# A minibinder on the strands of AlgA

A tryptophan, set among valines and isoleucines on a face of β-strands, marked this site on the bacterial alginate biosynthesis protein AlgA. A 91-residue helical minibinder was modelled against it. All structures and binding effects described here came from prediction, and none from laboratory measurement.

Target sequence: MDQNIEHKIYTRPWGTYQTLKISKTCQVKWIEVNPQSKLSLQKHKKRSEHWVIVKGHPLIIVDKMKKKFSENEHVFIPKEGVHRIENDTDQKVIIVEVQIGSYLGEDDIIRLEDVYGRS

Starting binder: GSSSEELETAKRVLRAVVFTLKRDFKKEGMSDKEARELILDVPEAIVEFFAEYFKEDGGLSSEEAEEFYEELETALARLMAFNDSLFKSNN

Here is the predicted structure of the unmutated complex.
């Protein structure tokens, strides 16, 4: 089963993503997040990520940081960094994600749902 | 549609990507050959995608879209020439 085929659009409930370029140690993704949508909270062990905001005003979590970002800003997500992108606006959010690491497989993703704990 | 705002966004993203690749390629164990390939190939793939994306989103005529693409390629060429110079500064 092939994953991250270049220019193939993968649809999710929150939006879409596609790989613009992939190599052994670098992957570039175009990610669109629908209005009023968010991705799963996640981390990964073997790669870091840089997010560049192309359009919109996402709410972004990286470990203890939680803030709104604007177009032309970028965010660094370290290895093991717990992160999420959320679009609580009525406008589509678009980012370019640059992954750099020794292993870029999707099975390195650990999805977390309640990182800020229990009530 | 205004192509100048979209063009500056695209140039900024390209600059950030090249900077990211250049800064991080050695700390991930990337060979010099692989780093050179990524610095050539990744920005070109992004330029191609931006030109298509903003053509549709911005409602550009065919002529406007070609000018947009050409300006992105020019910006990339300048960025690559500058970075290539930096790669060779140790010699």
């Amino acid at each position: 089963m092939d994953q991250n085929i270049e220019h193939k659009i993968y649809t999710r409930p929150w939006g879409t993503y596609q790989t613009l370029k992939i190599s052994k140690t670098c992957q570039v993704k175009w990610i669109e997040v629908n209005p009023q949508s968010k991705l799963s909270l996640q981390k990964h062990k073997k790669r870091s990520e840089h997010w560049v905001i192309v359009k919109g005003h996402p709410l972004i979590i990286v470990d203890k940081m939680k803030k709104k970002f604007s177009e032309n800003e970028h965010v660094f997500i370290p290895k093991e960094g717990v992160h999420r992108i959320e679009n609580d606006t009525d406008q589509k959010v678009i980012i370019v994600e640059v992954q750099i690491g020794s292993y870029l497989g999707e099975d390195d993703i650990i999805r977390l749902e309640d990182v800020y704990g229990r009530s | 549609g205004s192509s100048s705002e979209e063009l500056e966004t695209a140039k900024r993203v390209l600059r950030a990507v090249v900077f990211t690749l250049k800064r991080d390629f050695k700390k991930e164990g990337m060979s010099d050959k692989e780093a050179r390939e990524l610095i050539l190939d990744v920005p070109e793939a992004i330029v191609e995608f931006f030109a298509e994306y903003f053509k549709e989103d911005g409602g550009l005529s065919s002529e406007e879209a070609e000018e947009f693409y050409e300006e992105l390629e020019t910006a990339l060429a300048r960025l690559m020439a500058f970075n290539d110079s930096l790669f060779k500064s140790n010699n």

In the starting model, binder helix 1 ran past the target's Val54, Val52, His50 and Ile100, while helix 2 ran from the target's Thr25 to its Trp30. Each variant was built on the best design so far and compared with it.

## The edges of the site

Against the starting design, R12Y with E34Q was predicted to leave binding about the same. Binder Arg12 had rested against target Asn72. Tyrosine also reached the target's Val52 and Glu73, and hydrogen-bonded to its His74 and Asn72 backbone. Binder Gln34, however, lost the glutamate's hydrogen bond to target Thr25. The effects may have cancelled, and neither replacement was kept.

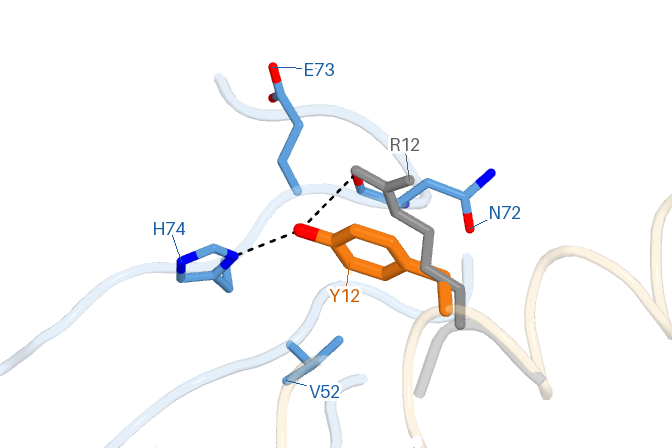
R12Y beside target Val52, Asn72, Glu73 and His74, with the old side chain gray, the new one orange and target residues blue. These views use one predicted model apiece and draw its polar contacts as dashes; the discussion ignores those that don't recur across predictions.

D24E with E28D was expected to leave the complex essentially unchanged. Binder Glu24 preserved the aspartate's contact with target Ile100 and hydrogen bond to target His50. The shorter binder Asp28 lost the salt bridge to target Lys79 and only grazed Ile100 and Gly101, suggesting that the bridge was dispensable. The pair was set aside.

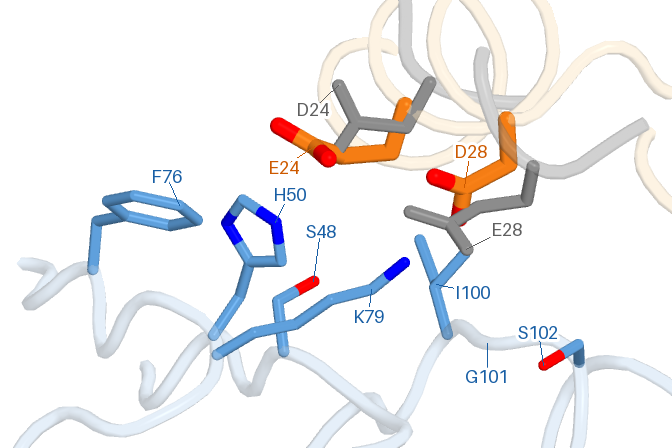
D24E and E28D with target residues including His50, Lys79 and Ile100.

The binder with D57A roughly matched the best design so far in the predictions. Neither side chain at this helix 2 position engaged the target consistently. Binder Tyr53 lost touch with target Ile94 at no apparent cost, and the starting design stayed.

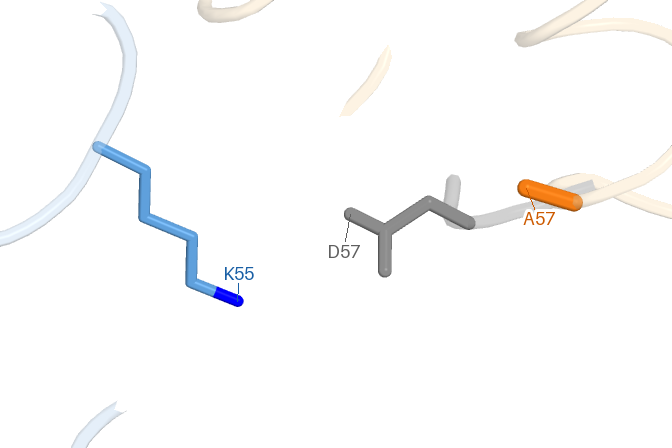
D57A near target Lys55.

## Helix 2 across the strands

The computed binding call for E34L with F49I was a large loss. Binder Glu34 had hydrogen-bonded to target Thr25, and binder Phe49 had covered the target's Gln18, Leu20 and Trp30. Leucine cannot form that bond, and isoleucine offers no flat ring. The rejected variant could not be placed reliably, so its contacts could not show which mattered more.

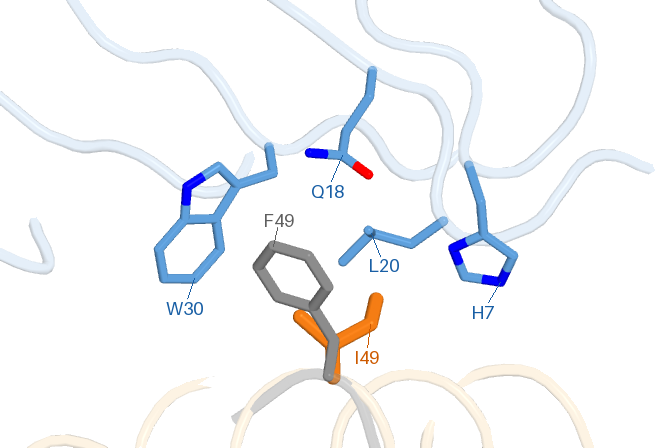
F49I near target Gln18, Leu20 and Trp30, with the variant laid onto the earlier design's pose.

L38E with I46T appeared detrimental to predicted binding and was dropped. Binder Leu38 had lain against target Cys26, and binder Ile46 against target Val28. The new arrangement was uncertain, but a smaller, polar threonine plausibly suited the valine poorly. The two replacements could not be separated here.

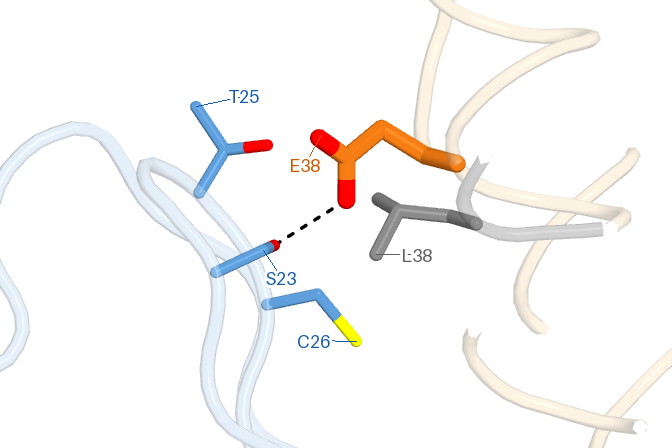
L38E beside target Ser23, Thr25 and Cys26.

Against the best design so far, L38W with Y53W was predicted to give a poorer binder. Binder Leu38 had met target Cys26, and binder Tyr53 the target's Trp30 and Ile94. Either bulky indole might have crowded the interface, although no dependable model showed this. Both were discarded.

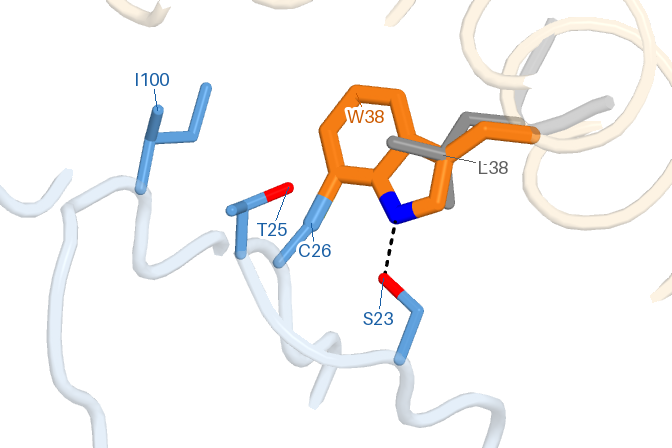
L38W with target Ser23, Thr25, Cys26 and Ile100.

M30Q with F49I was expected to weaken the complex and was not retained. In a binder loop, Gln30 made fuller contact with target Thr25 than methionine had. Binder Ile49 still met the target's Leu20 and Trp30 but no longer reached Gln18. Reduced coverage was a plausible cause, though F49I was not isolated.

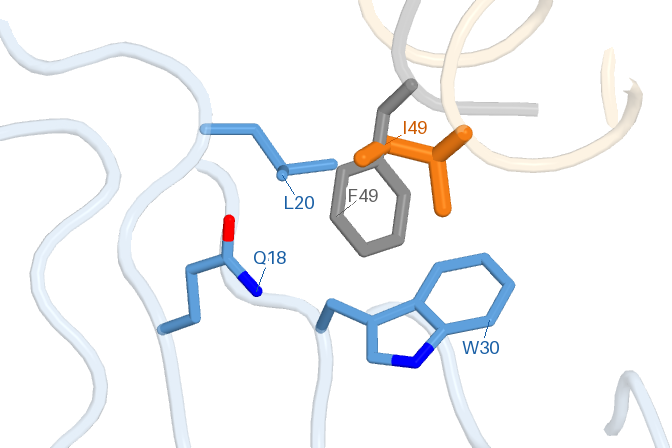
F49I against target Gln18, Leu20 and Trp30.

## Around the target's His50 and Trp30

The binder with T20N was predicted to perform about as well as the best design so far, which stayed. Binder Thr20 had leaned on target His50, whereas asparagine hydrogen-bonded to target His74. Binder Leu21 also gained contact with target Ile100, and binder Asp24 with target Phe76. These additions brought no evident benefit.

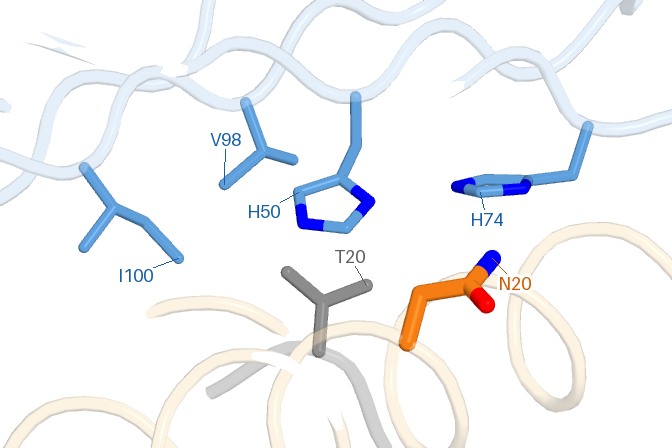
T20N among target His50, His74, Val98 and Ile100.

The modelled binding call for F49Y was a loss. A single added hydroxyl on the binder ring facing the target's Gln18, Leu20 and Trp30 left the binding mode uncertain. That spot may have lacked room or a polar partner for it, and phenylalanine remained.

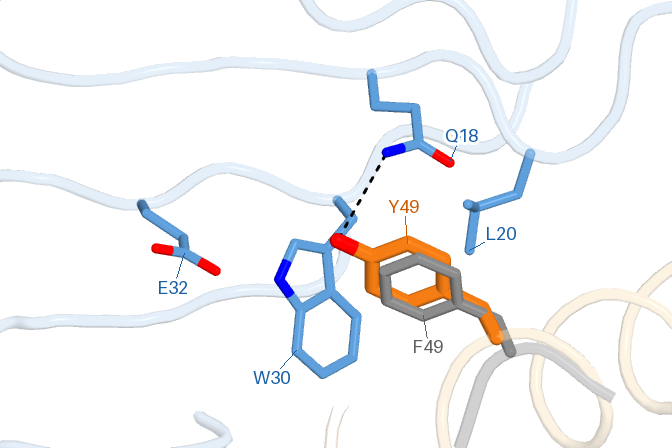
F49Y with target Gln18, Leu20, Trp30 and Glu32.

R23D with L38E appeared inconsequential for predicted binding and was not adopted. Binder Asp23 gave up the arginine's hydrogen bond to target His50, while binder Glu38 exchanged the leucine's contact with target Cys26 for a hydrogen bond to target Ser23. Glutamate could therefore be accommodated, which cast suspicion on I46T in the earlier pairing.

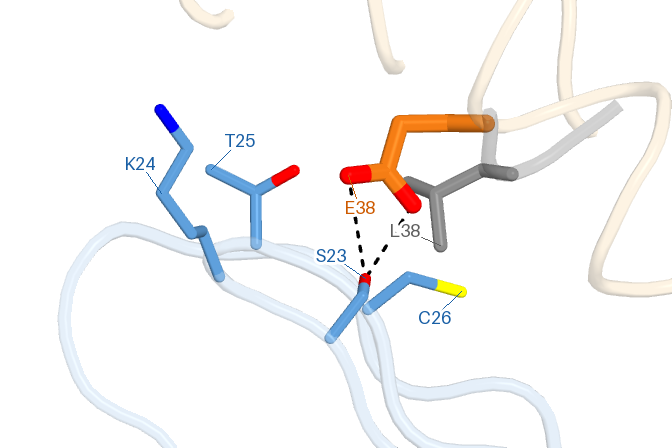
L38E beside target Ser23, Lys24, Thr25 and Cys26.

Against the best design so far, D24Q was predicted to give a better binder, and it was carried forward. Binder Gln24 lost the aspartate's hydrogen bond to target His50 but lay against both that ring and target Ile100. The similarly long glutamate had brought no gain alongside E28D, so removing charge beside the hydrophobic isoleucine was a plausible explanation.

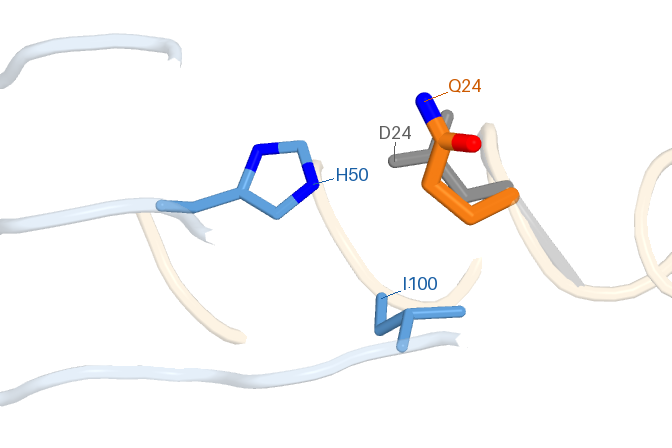
D24Q against target His50 and Ile100.

R12Y with F50H was expected to weaken the complex greatly and was rejected. Binder Arg12 had touched target Asn72, and binder Phe50 the target's Trp30 and Val54. The variant had no trustworthy placement. Since R12Y had been tolerated in another pair, the likelier cause was a polar histidine on that hydrophobic patch.

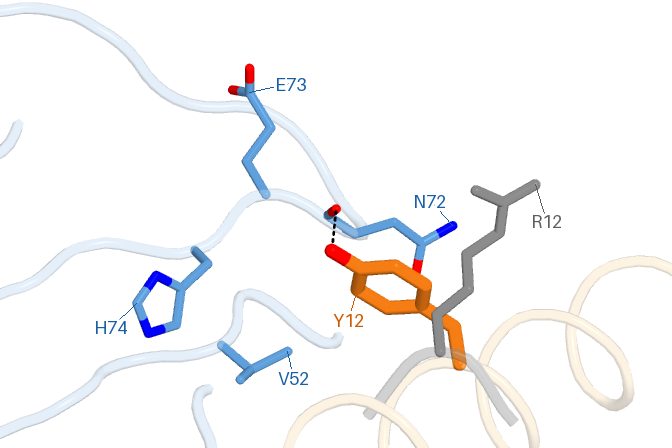
R12Y near target Val52, Asn72, Glu73 and His74.

## From the target's Ile100 to its Thr25 loop

The binder with L21M was predicted to fall far short of the best design so far. Binder Leu21 had only brushed the target's Cys26, Val98 and Ile100, and the methionine's position was unresolved. Such light contacts did not explain the result. Leucine, which stayed, may have supported the binder's own helix packing.

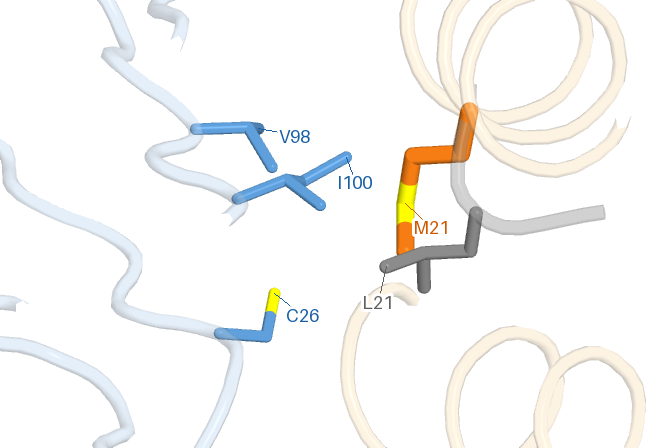
L21M with target Cys26, Val98 and Ile100.

The computed binding call for D41P with V42A was a large loss. Binder Asp41 had by then only skimmed target Lys21, while binder Val42 sat against the target's Lys21 and Val28. Proline could have distorted helix 2, and alanine could have left a gap. The model was too uncertain to distinguish these, and both were dropped.

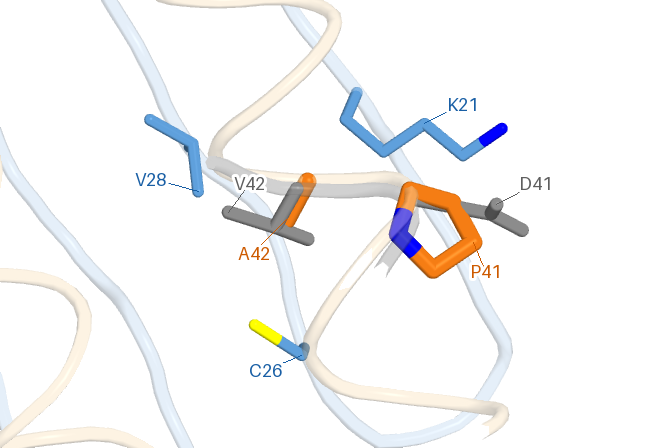
D41P and V42A near target Lys21, Cys26 and Val28, with the variant laid onto the earlier design's pose.

F25S appeared beneficial to predicted binding and was kept. Neither residue at this helix 1 position had lasting contact with the target. Elsewhere, binder Ala45 came against target Lys21, and binder Glu28 left target Ile100. Removing the ring may have let the helices settle differently, but the contacts gave no direct explanation.

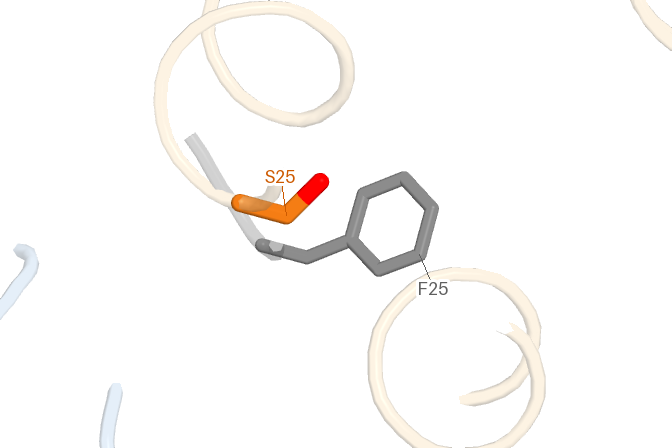
F25S on the binder, with no target residue close enough to be drawn.

Against the best design so far, A16V with L38E was predicted to give a better binder, and both were retained. Binder Ala16 had scarcely reached target Val52, whereas valine fitted against the target's His50 and Val98. Binder Glu38 left target Cys26 and hydrogen-bonded to the target's Ser23 and Thr25 and to the backbone of Lys24 and Thr25. A carboxylate suits such a cluster of hydroxyls and backbone amides, but neither replacement could be credited alone.

Binder Arg12 also gained contact with target Val52 and a bond to the target's Asn72 backbone, and binder Thr20 reached target Ile100. Binder Glu28 lost its salt bridge to target Lys79, and binder Met30 its contact with target Thr25.

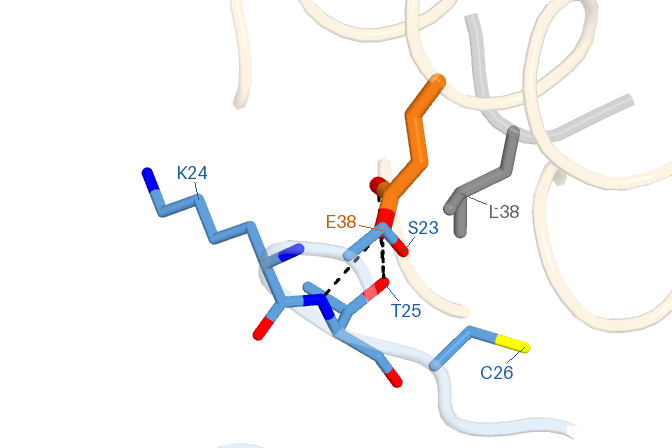
L38E with target Ser23, Lys24, Thr25 and Cys26.

T20A with S62P was expected to strengthen the complex, and both were carried forward. Binder Ala20 kept the threonine's contact with target Ile100 and relinquished target His50. Position 62, in binder helix 3, stayed clear of the target as either residue. Alanine's helix preference or proline's rigidity might have helped, but their shares were unknown.

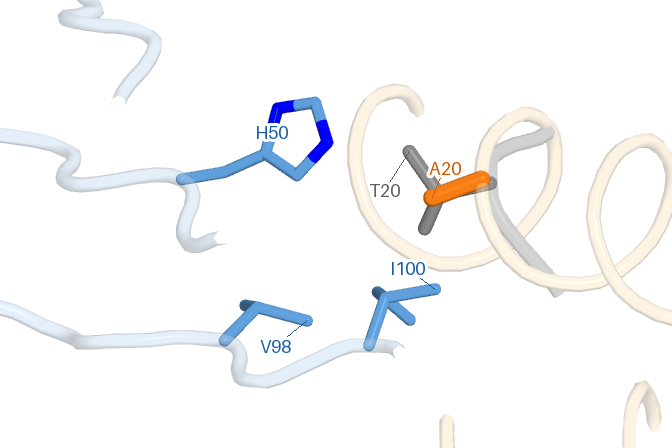
T20A near target His50, Val98 and Ile100.

## The whole interface

The best design overall carried A16V, T20A, D24Q, F25S, L38E and S62P. It was predicted to bind far better than the starting design, with a confidently modelled interface.

Final binder: GSSSEELETAKRVLRVVVFALKRQSKKEGMSDKEAREEILDVPEAIVEFFAEYFKEDGGLSPEEAEEFYEELETALARLMAFNDSLFKSNN

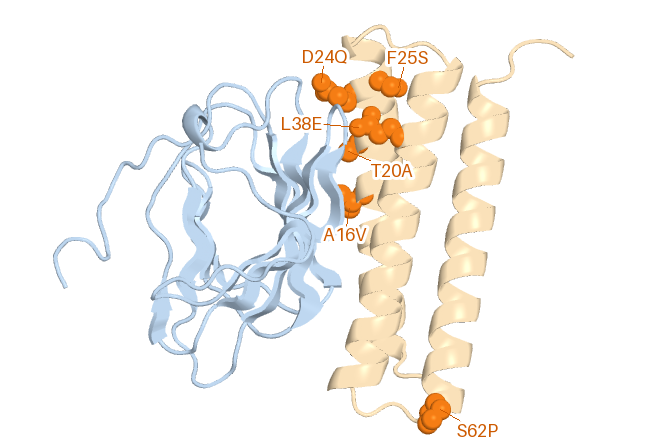
The final complex, with the target pale blue, the binder pale orange and side chains that differ from the start as orange spheres.

The predictions favored a hydrophobic center. Binder Phe49, Phe50 and Tyr53 surrounded target Trp30, with Ile46 on target Val28 and Val42 on target Lys21. On helix 1, binder Val13, Val16 and Val17 covered the target's Val52, Val96, His50 and Val98, and Leu21 met target Cys26.

Toward the edges, the favored designs placed a small Ala20 and a neutral Gln24 by target Ile100, and a carboxylate at binder position 38 against the target's Ser23 to Thr25. Binder Arg12 bonded to target Asn72, and binder Glu34 paired with target Lys24. Serine was preferred over phenylalanine at binder position 25, without direct contact.

The predictions argued against tyrosine at binder position 49 and methionine at 21. With less certainty, because they came in pairs, they also disfavored isoleucine at 49, polar residues at 46 or 50, tryptophans at 38 and 53, and proline at 41 with alanine at 42. Extra hydrogen bonds at the rim did not by themselves ensure better predicted binding.